# Designing a nanobody against toxin RelE2

The target is toxin RelE2 from Methylobacterium: MKLRFTRQALRQLDAVLAYIAERNPQGAPQVQAQIQTVTDLLRRYPQAGQVTTRPGIRRVVVVPDPYAVTYRIGPGEIVIRSVRHTARRPLA

The starting nanobody, numbered sequentially along its chain: QVQLVESGGALVQPGGSLRLSCAASGFTVSSANMRWYRQAPGKEREWVAGIYWISDQKSYEDSVEGRFTISRDDARNTVYLQMNSLKPEDTAVYYCTKGRYGSDDYGYGDYWGQGTQVTVSS

Modelled complex:
């Protein structure tokens, strides 16, 4: 299944990685690998994420690090809408 | 140490094609947002194309979309810009850049190559 990020989701992903890289430069590649694993999972199992209170929006938590990915399943594709730190005030 | 070396710029006739290469060292191109910029004489540097590390998601400036294709070869640690249907307006020095985490703008990477000259004229 095809997968893409919104512009906002790409900016959020870059900000997450920048935050990590400032504190632990070796941690950023690990989070990159975790995000890649999540996107690979969603390509195979689009319905793996939890249904949220927002219609059509699903959420997957990246483990062991506290980041959440929200997404929508569209015609023939998955659209990643946000990448956020779960310790922050939740969006949904 | 991060280094970017562009090559492949040449003099070509309108309608011709070129492939630019950006050989990278000091990092893996698949782990970074990679971009091409160009600067024509007397003009400001402008973004041309980008490729994101997280998937093959690519983006293009409107005037080159459909004619230019950005790609990467992880085995060679190299980014390419395939330029087809070249026009005199494409004449510029082309630069490859590596984006930094937290860069929210197509305009600026931390690391730039020296550039390669593309000239399109009869």
């Amino acid at each position: 299944m095809k997968l893409r990020f919104t512009r906002q989701a790409l900016r959020q992903l870059d900000a997450v990685l920048a935050y990590i890289a400032e504190r632990n430069p070796q941690g950023a590649p690990q989070v990159q690998a975790q995000i890649q694993t999540v996107t690979d999972l969603l390509r195979r199992y689009p319905q793996a994420g939890q249904v949220t209170t927002r219609p059509g929006i699903r959420r997957v938590v990246v483990v062991p690090d506290p980041y959440a990915v929200t997404y929508r399943i569209g015609p023939g594709e998955i659209v990643i809408r946000s990448v956020r730190h779960t310790a922050r005030r939740p969006l949904a | 140490q991060v280094q970017l070396v562009e090559s492949g710029g040449a003099l070509v006739q309108p309608g011709g094609s070129l492939r630019l290469s950006c050989a990278a060292s000091g990092f893996t191109v698949s782990s970074a947002n990679m971009r091409w910029y160009r600067q024509a004489p007397g003009k400001e540097r402008e973004w041309v194309a980008g490729i994101y590390w997280i998937s093959d998601q690519k983006s293009y400036e409107d005037s080159v979309e459909g004619r230019f294709t950005i790609s990467r070869d992880d085995a060679r640690n190299t980014v390419y810009l395939q330029m087809n249907s070249l026009k005199p307006e494409d004449t510029a020095v082309y630069y490859c850049t590596k984006g930094r985490y937290g860069s929210d703008d197509y305009g600026y990477g931390d690391y730039w190559g020296q550039g390669t000259q593309v000239t399109v004229s009869s």

None of these binders has been made or assayed, so every structure and outcome here is a computed prediction.

## Tyrosine 52 to glycine, tyrosine 101 to arginine, tyrosine 106 to lysine

The starting design is the first reference. Its Tyr52, in the CDR2 loop, touches target Leu10. In CDR3, Tyr101 covers a helical patch around target Leu17 and hydrogen-bonds to Gln32, while Tyr106 has no steady partner. What happens when all three change?

The variant ranks far lower and has no reliable placement on the target. Losing aromatic cover over nonpolar surface is a plausible cause, though no single mutation can be blamed.

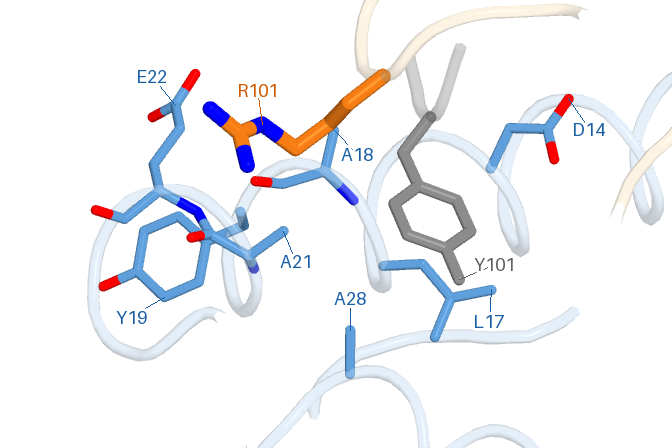
Tyrosine 101 to arginine, overlaid on the reference pose near Leu17 and Ala21, with the old side chain gray, the new one orange and target residues blue. Each close-up shows one of several predicted models, with close polar atoms joined by dashes; the text follows the consensus of the predictions, so the two can differ.

## Isoleucine 54 to serine

Ile54 in CDR2 nestles among target Phe5, Leu13, Ile35, Gln36 and Thr39. How does a small polar residue fare there?

It ranks far lower, and the pose becomes uncertain. Serine probably leaves this largely hydrophobic hollow unfilled.

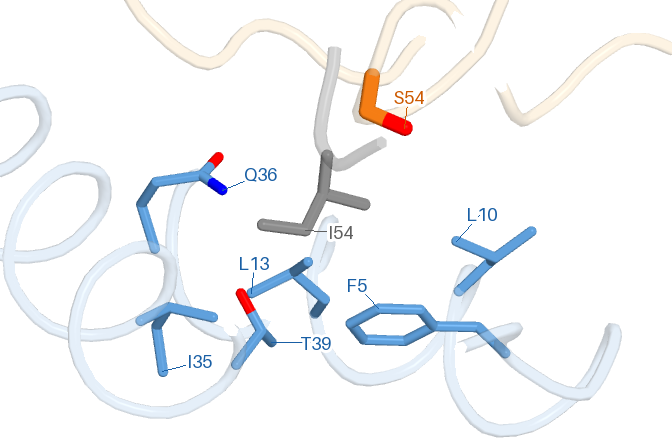
Isoleucine 54 to serine, overlaid near target Phe5, Leu13 and Ile35.

## Arginine 35 to glutamate, glycine 99 to serine, tyrosine 101 to tryptophan

Arg35 in CDR1 and Gly99 in CDR3 make no lasting contacts, while Tyr101 lies on the target's Leu17 patch. What comes of a reversed charge, a new hydroxyl and a larger ring?

This variant ranks higher and becomes the reference. Glu35 forms salt bridges with target Arg7 and Arg11, and framework Tyr37 and Trp47 also engage Arg7. Ser99 and the backbones of Arg100 and Trp101 hydrogen-bond to target Asp14, while the new ring rests on Leu17, Ala28 and Gln32. Any of the mutations could contribute.

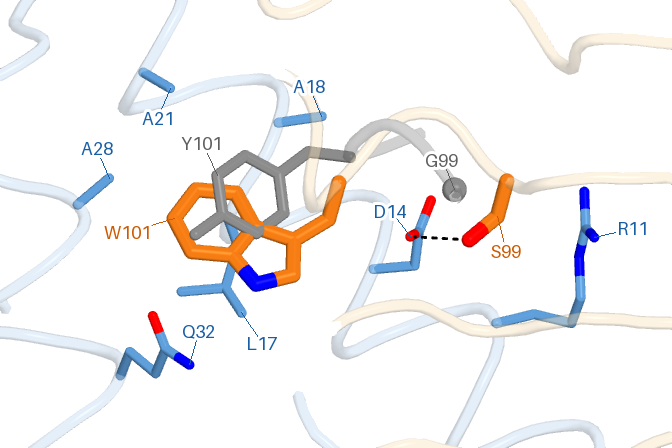
Tyrosine 101 to tryptophan and glycine 99 to serine, with target Asp14, Leu17 and Gln32.

## Glutamate 35 to arginine

Binder Glu35 pairs with target Arg7 and Arg11. What if it alone reverts?

The design ranks far lower. Arg35 finds a salt bridge with target Asp14, but the framework loses its contacts with Arg7. This isolates position 35 and suggests that an acid suits the target's neighboring positive charges much better.

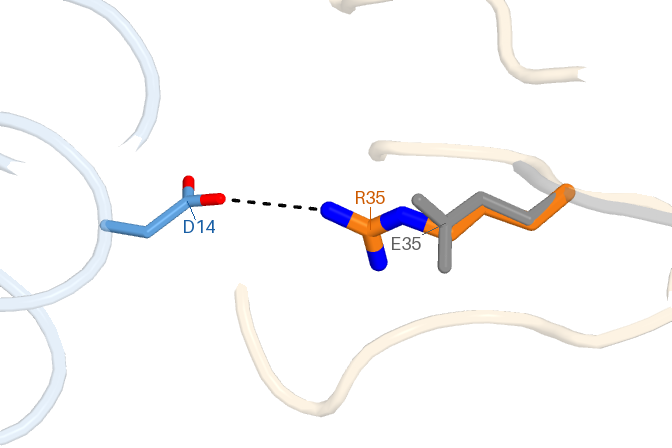
Glutamate 35 to arginine, overlaid beside target Asp14.

## Tryptophan 101 to methionine

Binder Trp101 lies against target Asp14, Leu17, Ala28 and Gln32. How does a flexible nonpolar chain compare?

Methionine ranks far lower, with no dependable pose. Hydrophobicity alone seems insufficient, and the patch may need a broad, rigid ring.

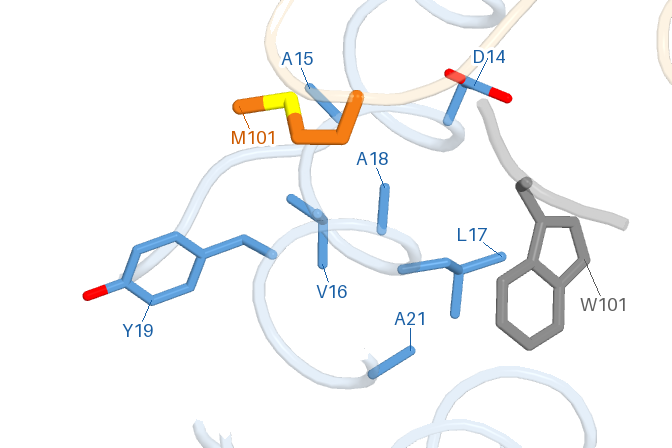
Tryptophan 101 to methionine, overlaid near target Asp14, Leu17 and Ala18.

## Serine 55 to tryptophan

Ser55 in CDR2 hydrogen-bonds to target Arg43. What does a bulky aromatic do in its place?

The variant ranks higher and is the new reference. Trp55 hydrogen-bonds to target Thr39 and leans on Thr39 and Asp40. A ring probably covers helix surface beyond serine's reach while still offering a polar group.

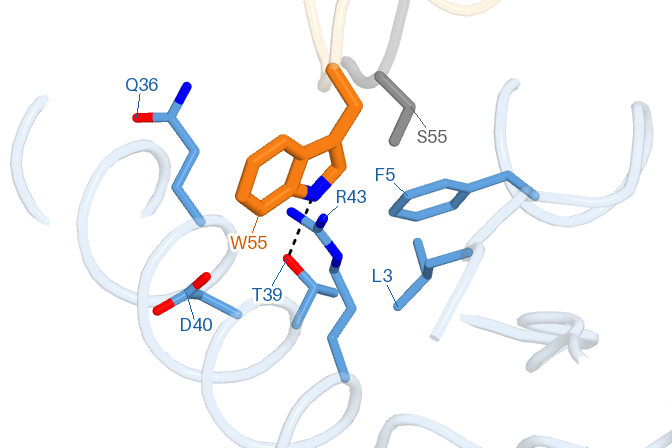
Serine 55 to tryptophan, with target Thr39, Asp40 and Arg43.

## Serine 99 to threonine

Binder Ser99 hydrogen-bonds to target Asp14. Does an extra methyl group matter?

The two rank about level, so serine stays. Thr99 keeps the bond, probably because it keeps the hydroxyl. Elsewhere, binder Asn33 gains a bond to target Asp14, and binder Tyr106 leaves target Glu22.

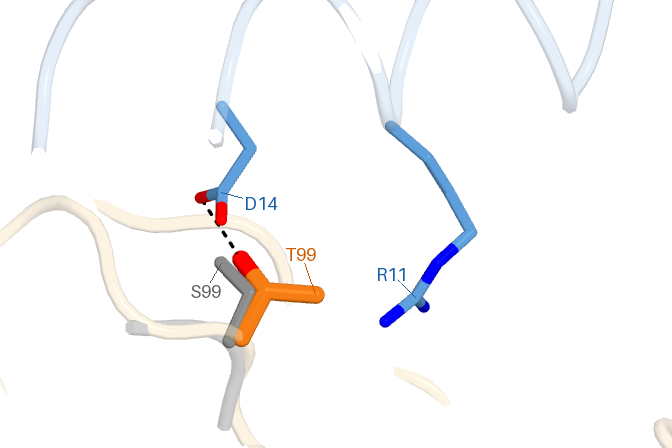
Serine 99 to threonine, with target Arg11 and Asp14.

## Tryptophan 101 to lysine

Binder Trp101 spans the target's Leu17 patch, its backbone bonded to acidic Asp14. How does a positive side chain fare here?

Lysine ranks far lower. It only grazes Asp14, and the nanobody shifts, taking its Trp53 off target Leu13, Gln32 and Gln36. The nearby opposite charge apparently cannot repay the lost ring packing.

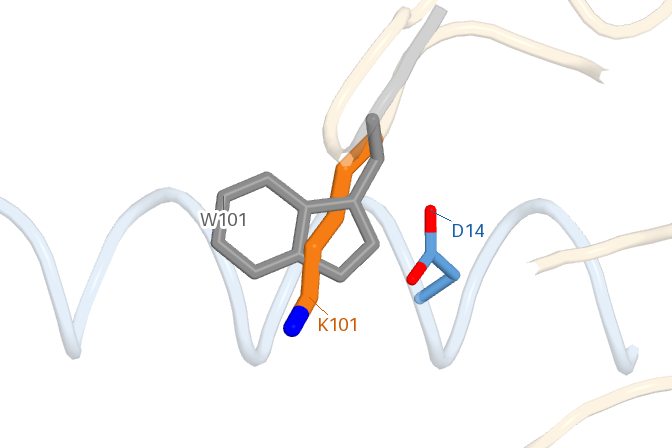
Tryptophan 101 to lysine, overlaid beside target Asp14.

## Tryptophan 101 to leucine

The same tryptophan reaches nonpolar Leu17, Ala21 and Ala28 on the target. What about a branched hydrocarbon?

This variant ranks far below the reference. Leu101 touches only target Ala18. As with methionine, the side chain seems to lack the breadth to span the patch.

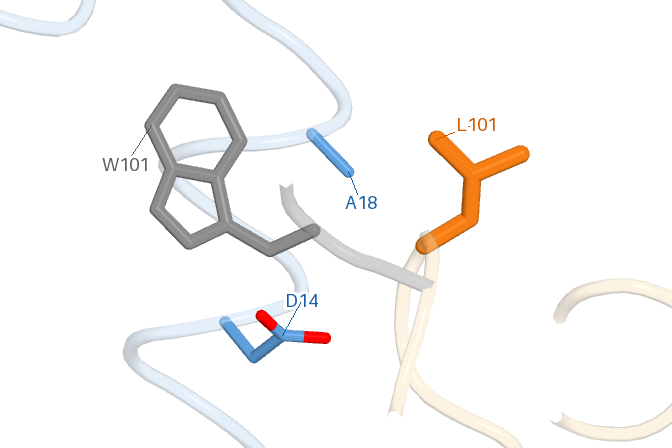
Tryptophan 101 to leucine, overlaid near target Asp14 and Ala18.

## Glutamate 35 to arginine, tryptophan 55 to alanine, tryptophan 101 to tyrosine

Binder Glu35 holds the target's arginines, Trp55 its Thr39 and Asp40, and Trp101 its Leu17 patch. What follows from changing these together?

The result ranks far lower, and the pose moves. Arg35 has no stable partner, Ala55 touches target Phe5, and Tyr101 keeps much of the patch but loses the backbone bond to target Asp14. Arg35 is costly alone, so the drop says little about the other mutations.

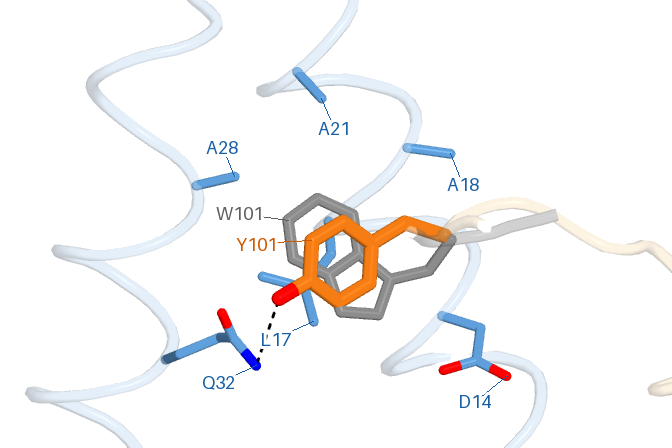
Tryptophan 101 to tyrosine, with target Leu17, Ala28 and Gln32.

## Isoleucine 54, serine 99 and arginine 100 to asparagine

Binder Ile54 touches target Phe5 and Gln36. Ser99 and the Arg100 backbone bond to target Asp14, and Arg100 also meets target Ala18. How does an amide at each site perform?

It ranks far lower, with no clear docking arrangement. A polar residue at 54 may again be responsible, but the CDR3 mutations could share the cost.

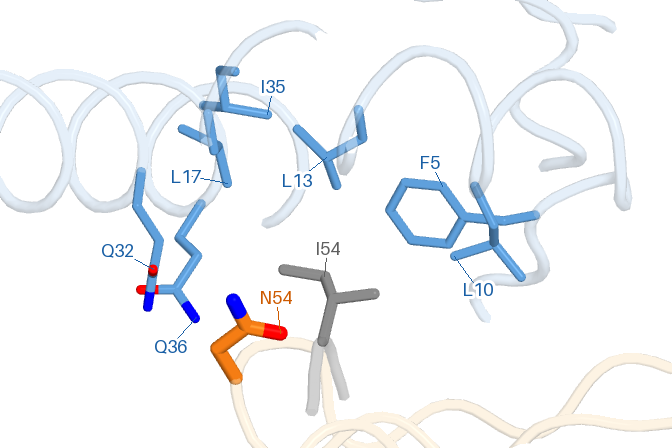
Isoleucine 54 to asparagine, with target Phe5, Leu13 and Gln36.

## Tryptophan 101 to glutamine

Binder Trp101 touches polar Asp14 and Gln32 as well as the target's nonpolar patch. What does a neutral hydrogen-bonding chain achieve?

Glutamine ranks far lower. It hardly reaches Asp14, and the binder repositions, losing the contacts of Trp53 with target Leu13 and Ile54 with target Phe5. The CDR3 ring thus seems to help hold CDR2 in place too.

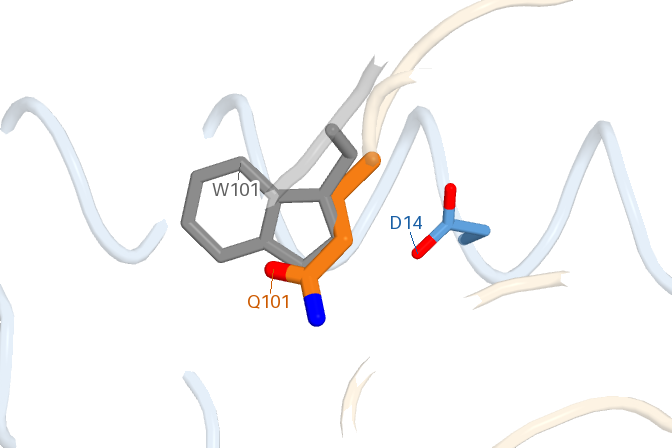
Tryptophan 101 to glutamine, overlaid beside target Asp14.

## Glutamate 35 to arginine, tryptophan 55 to serine, tryptophan 101 to tyrosine

These binder positions engage the target around Arg7, Thr39 and Leu17, respectively. What happens when they revert, leaving Ser99 as the only change from the start?

The variant ranks far lower than the reference. In a shifted pose, Arg35 brushes target Asp14, Ser55 meets target Phe5, and Tyr101 bonds to target Gln32. The framework contacts with target Arg7 vanish. Ser99 alone apparently cannot sustain the reference's interface.

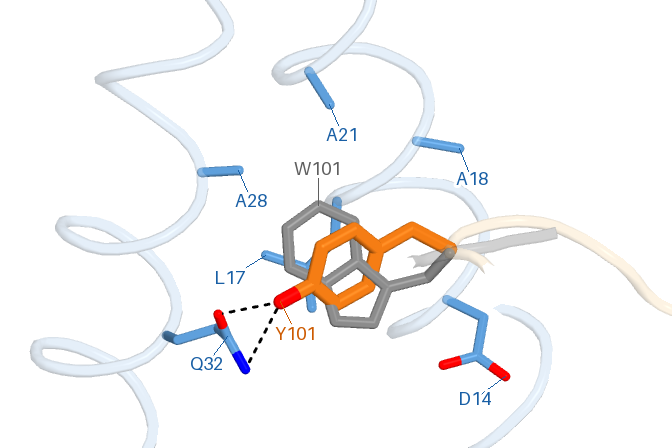
Tryptophan 101 to tyrosine, with target Leu17, Ala21 and Gln32.

## Glutamate 35 to serine

Binder Glu35 bridges to target Arg7 and Arg11. How does a small, uncharged residue compare?

Serine ranks far lower. It makes no persistent contact, and binder Tyr37 loses its bond to target Arg7. Glutamate therefore seems valuable for its own salt bridges, beyond simply removing a repelling arginine.

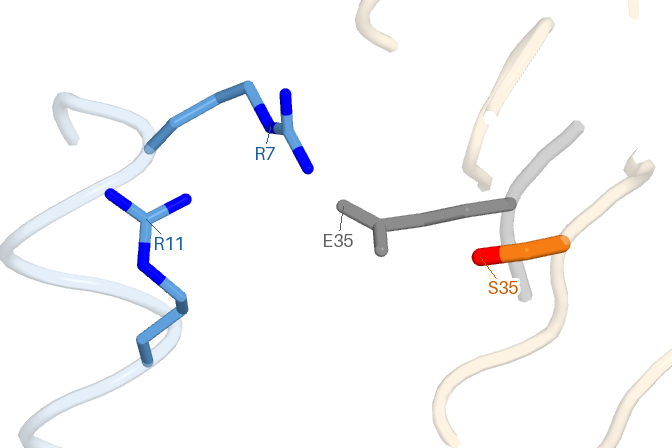
Glutamate 35 to serine, with target Arg7 and Arg11.

## Tryptophan 55 to tyrosine

Binder Trp55 rests on target Thr39 and Asp40 and bonds to Thr39. What changes with a smaller ring bearing a hydroxyl?

Tyrosine ranks higher and is carried forward in the reference. It fits among target Leu3, Phe5, Gln36, Thr39, Asp40 and Arg43, hydrogen-bonding to Thr39 and to Asp40's side chain and backbone. Although binder Trp53 and Ile54 let go of target Gln36, the slimmer ring probably sits better between strand and helix.

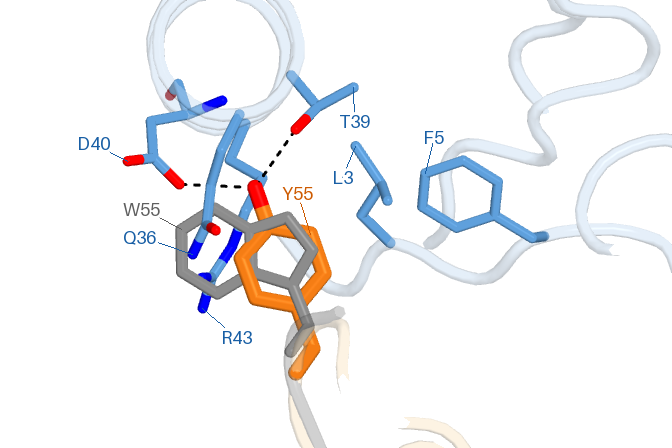
Tryptophan 55 to tyrosine, with target Leu3, Phe5, Thr39 and Asp40.

## Asparagine 33 to tyrosine, glutamine 57 to tryptophan, serine 99 to threonine

Asn33 in CDR1 skims target Leu10 and Asp14. Gln57 in CDR2 lies along target Arg4 and Phe5, bonding to the Phe5 backbone, and Ser99 bonds to target Asp14. What does more bulk at each site bring?

The design ranks far lower, and its placement is unresolved. Threonine made little difference earlier, so crowding by the new rings or loss of Gln57's bond is the likelier cause.

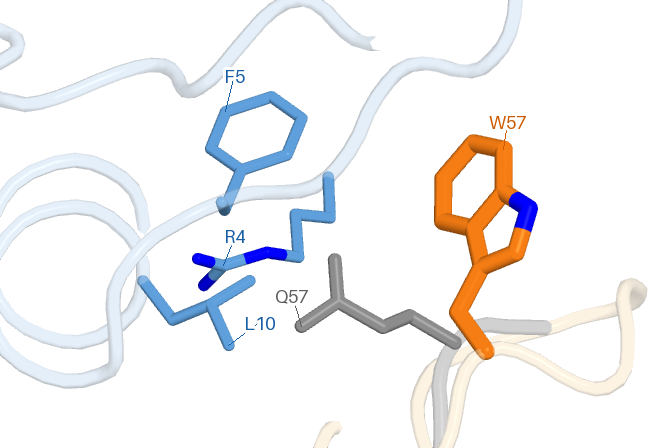
Glutamine 57 to tryptophan, overlaid near target Arg4, Phe5 and Leu10.

## Tryptophan 53 to leucine

Trp53 in CDR2 presses against target Leu13, Leu17 and Gln32. How does leucine fare among leucines?

It ranks far lower. Leu53 makes only glancing contact with target Gln32, and binder Arg100 and Trp101 lose interactions with target Asp14. The large ring probably both fills space and helps seat CDR3.

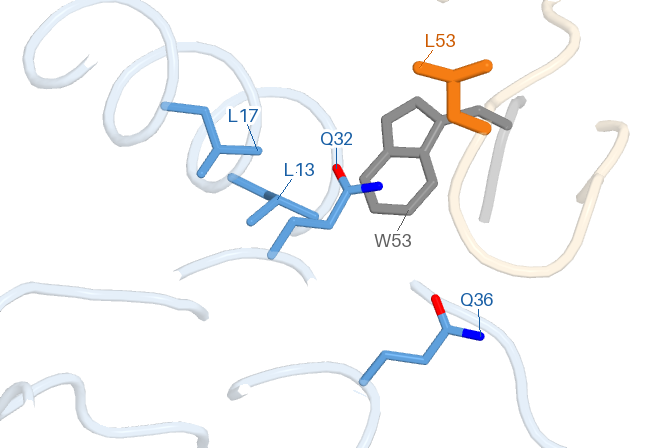
Tryptophan 53 to leucine, with target Leu13, Leu17 and Gln32.

## Isoleucine 54 to leucine, serine 99 to arginine, tyrosine 106 to glycine

Binder Ile54 touches target Phe5, Ser99 bonds to target Asp14, and Tyr106 now covers target Ala18, Ala21 and Glu22. Where does this combination land?

It ranks far below the reference. Leu54 reaches target Phe5 and Gln36, but Arg99 sits close to the like charge of target Arg11, and Gly106 loses touch. Repulsion and lost packing are both plausible causes.

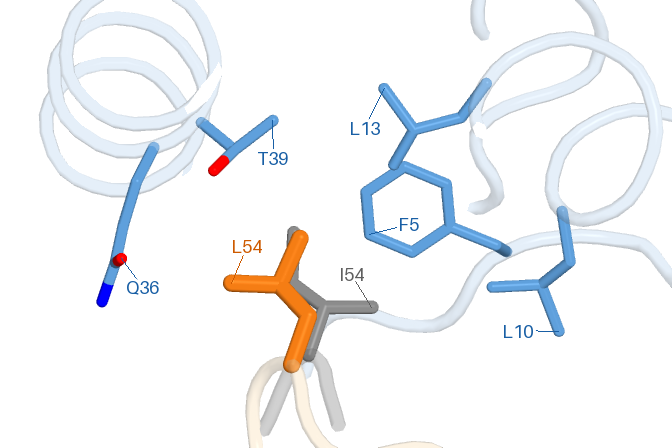
Isoleucine 54 to leucine, with target Phe5 and Gln36.

## Tyrosine 52 to phenylalanine, isoleucine 54 to leucine, tyrosine 106 to glutamate

Binder Tyr52 meets target Leu10, Ile54 meets target Phe5, and Tyr106 lies beside target Glu22. What do two conservative mutations and a new acid produce?

The variant ranks far lower. Phe52 touches target Phe5, Leu10 and Leu13, and Leu54 touches target Phe5 and Gln36, yet binder Trp53 and Tyr55 lose packing. Glu106 finds no lasting partner, perhaps repelled by target Glu22. Either loop could account for the drop.

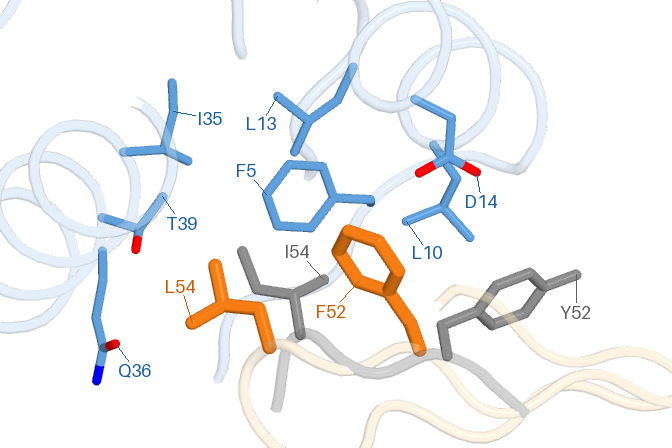
Isoleucine 54 to leucine and tyrosine 52 to phenylalanine, with target Phe5, Leu10 and Leu13.

## What RelE2 wants from a binder

The best design carries arginine 35 to glutamate, serine 55 to tyrosine, glycine 99 to serine and tyrosine 101 to tryptophan. It ranks far higher than the start, and its interface is confidently predicted.

Its sequence is: QVQLVESGGALVQPGGSLRLSCAASGFTVSSANMEWYRQAPGKEREWVAGIYWIYDQKSYEDSVEGRFTISRDDARNTVYLQMNSLKPEDTAVYYCTKSRWGSDDYGYGDYWGQGTQVTVSS

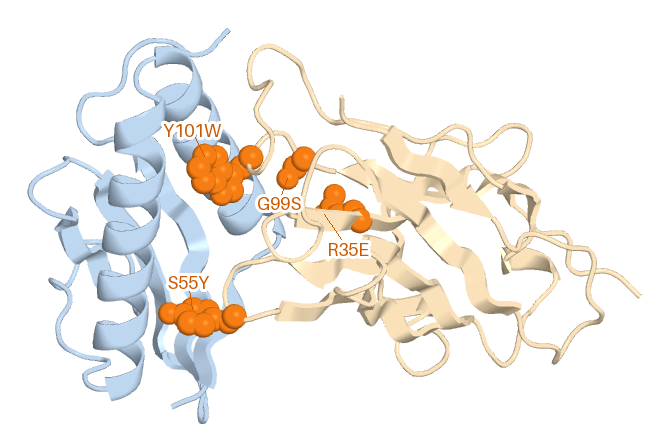
The final complex, with the target pale blue, the binder pale orange and side chains that differ from the start as orange spheres.

The predictions favor an acid at binder position 35, facing target Arg7 and Arg11 with support from framework Tyr37 and Trp47. In CDR2 they favor a large ring at 53 against target Leu13 and Leu17, a hydrophobic isoleucine at 54 by target Phe5, and tyrosine at 55 for packing and hydrogen bonds around target Thr39 and Asp40.

In CDR3, a small hydroxyl residue at 99 suits target Asp14, and a broad aromatic at 101 suits the target's Leu17 patch, though tryptophan is never compared with tyrosine there in isolation. Binder Tyr52, Gln57, Arg100 and Tyr106 also make contacts that seem worth keeping, but they change only alongside other residues.

The predictions disfavor removing or reversing the charge at 35, shrinking 53, making 54 polar, and giving up the ring at 101, even for another hydrophobic side chain.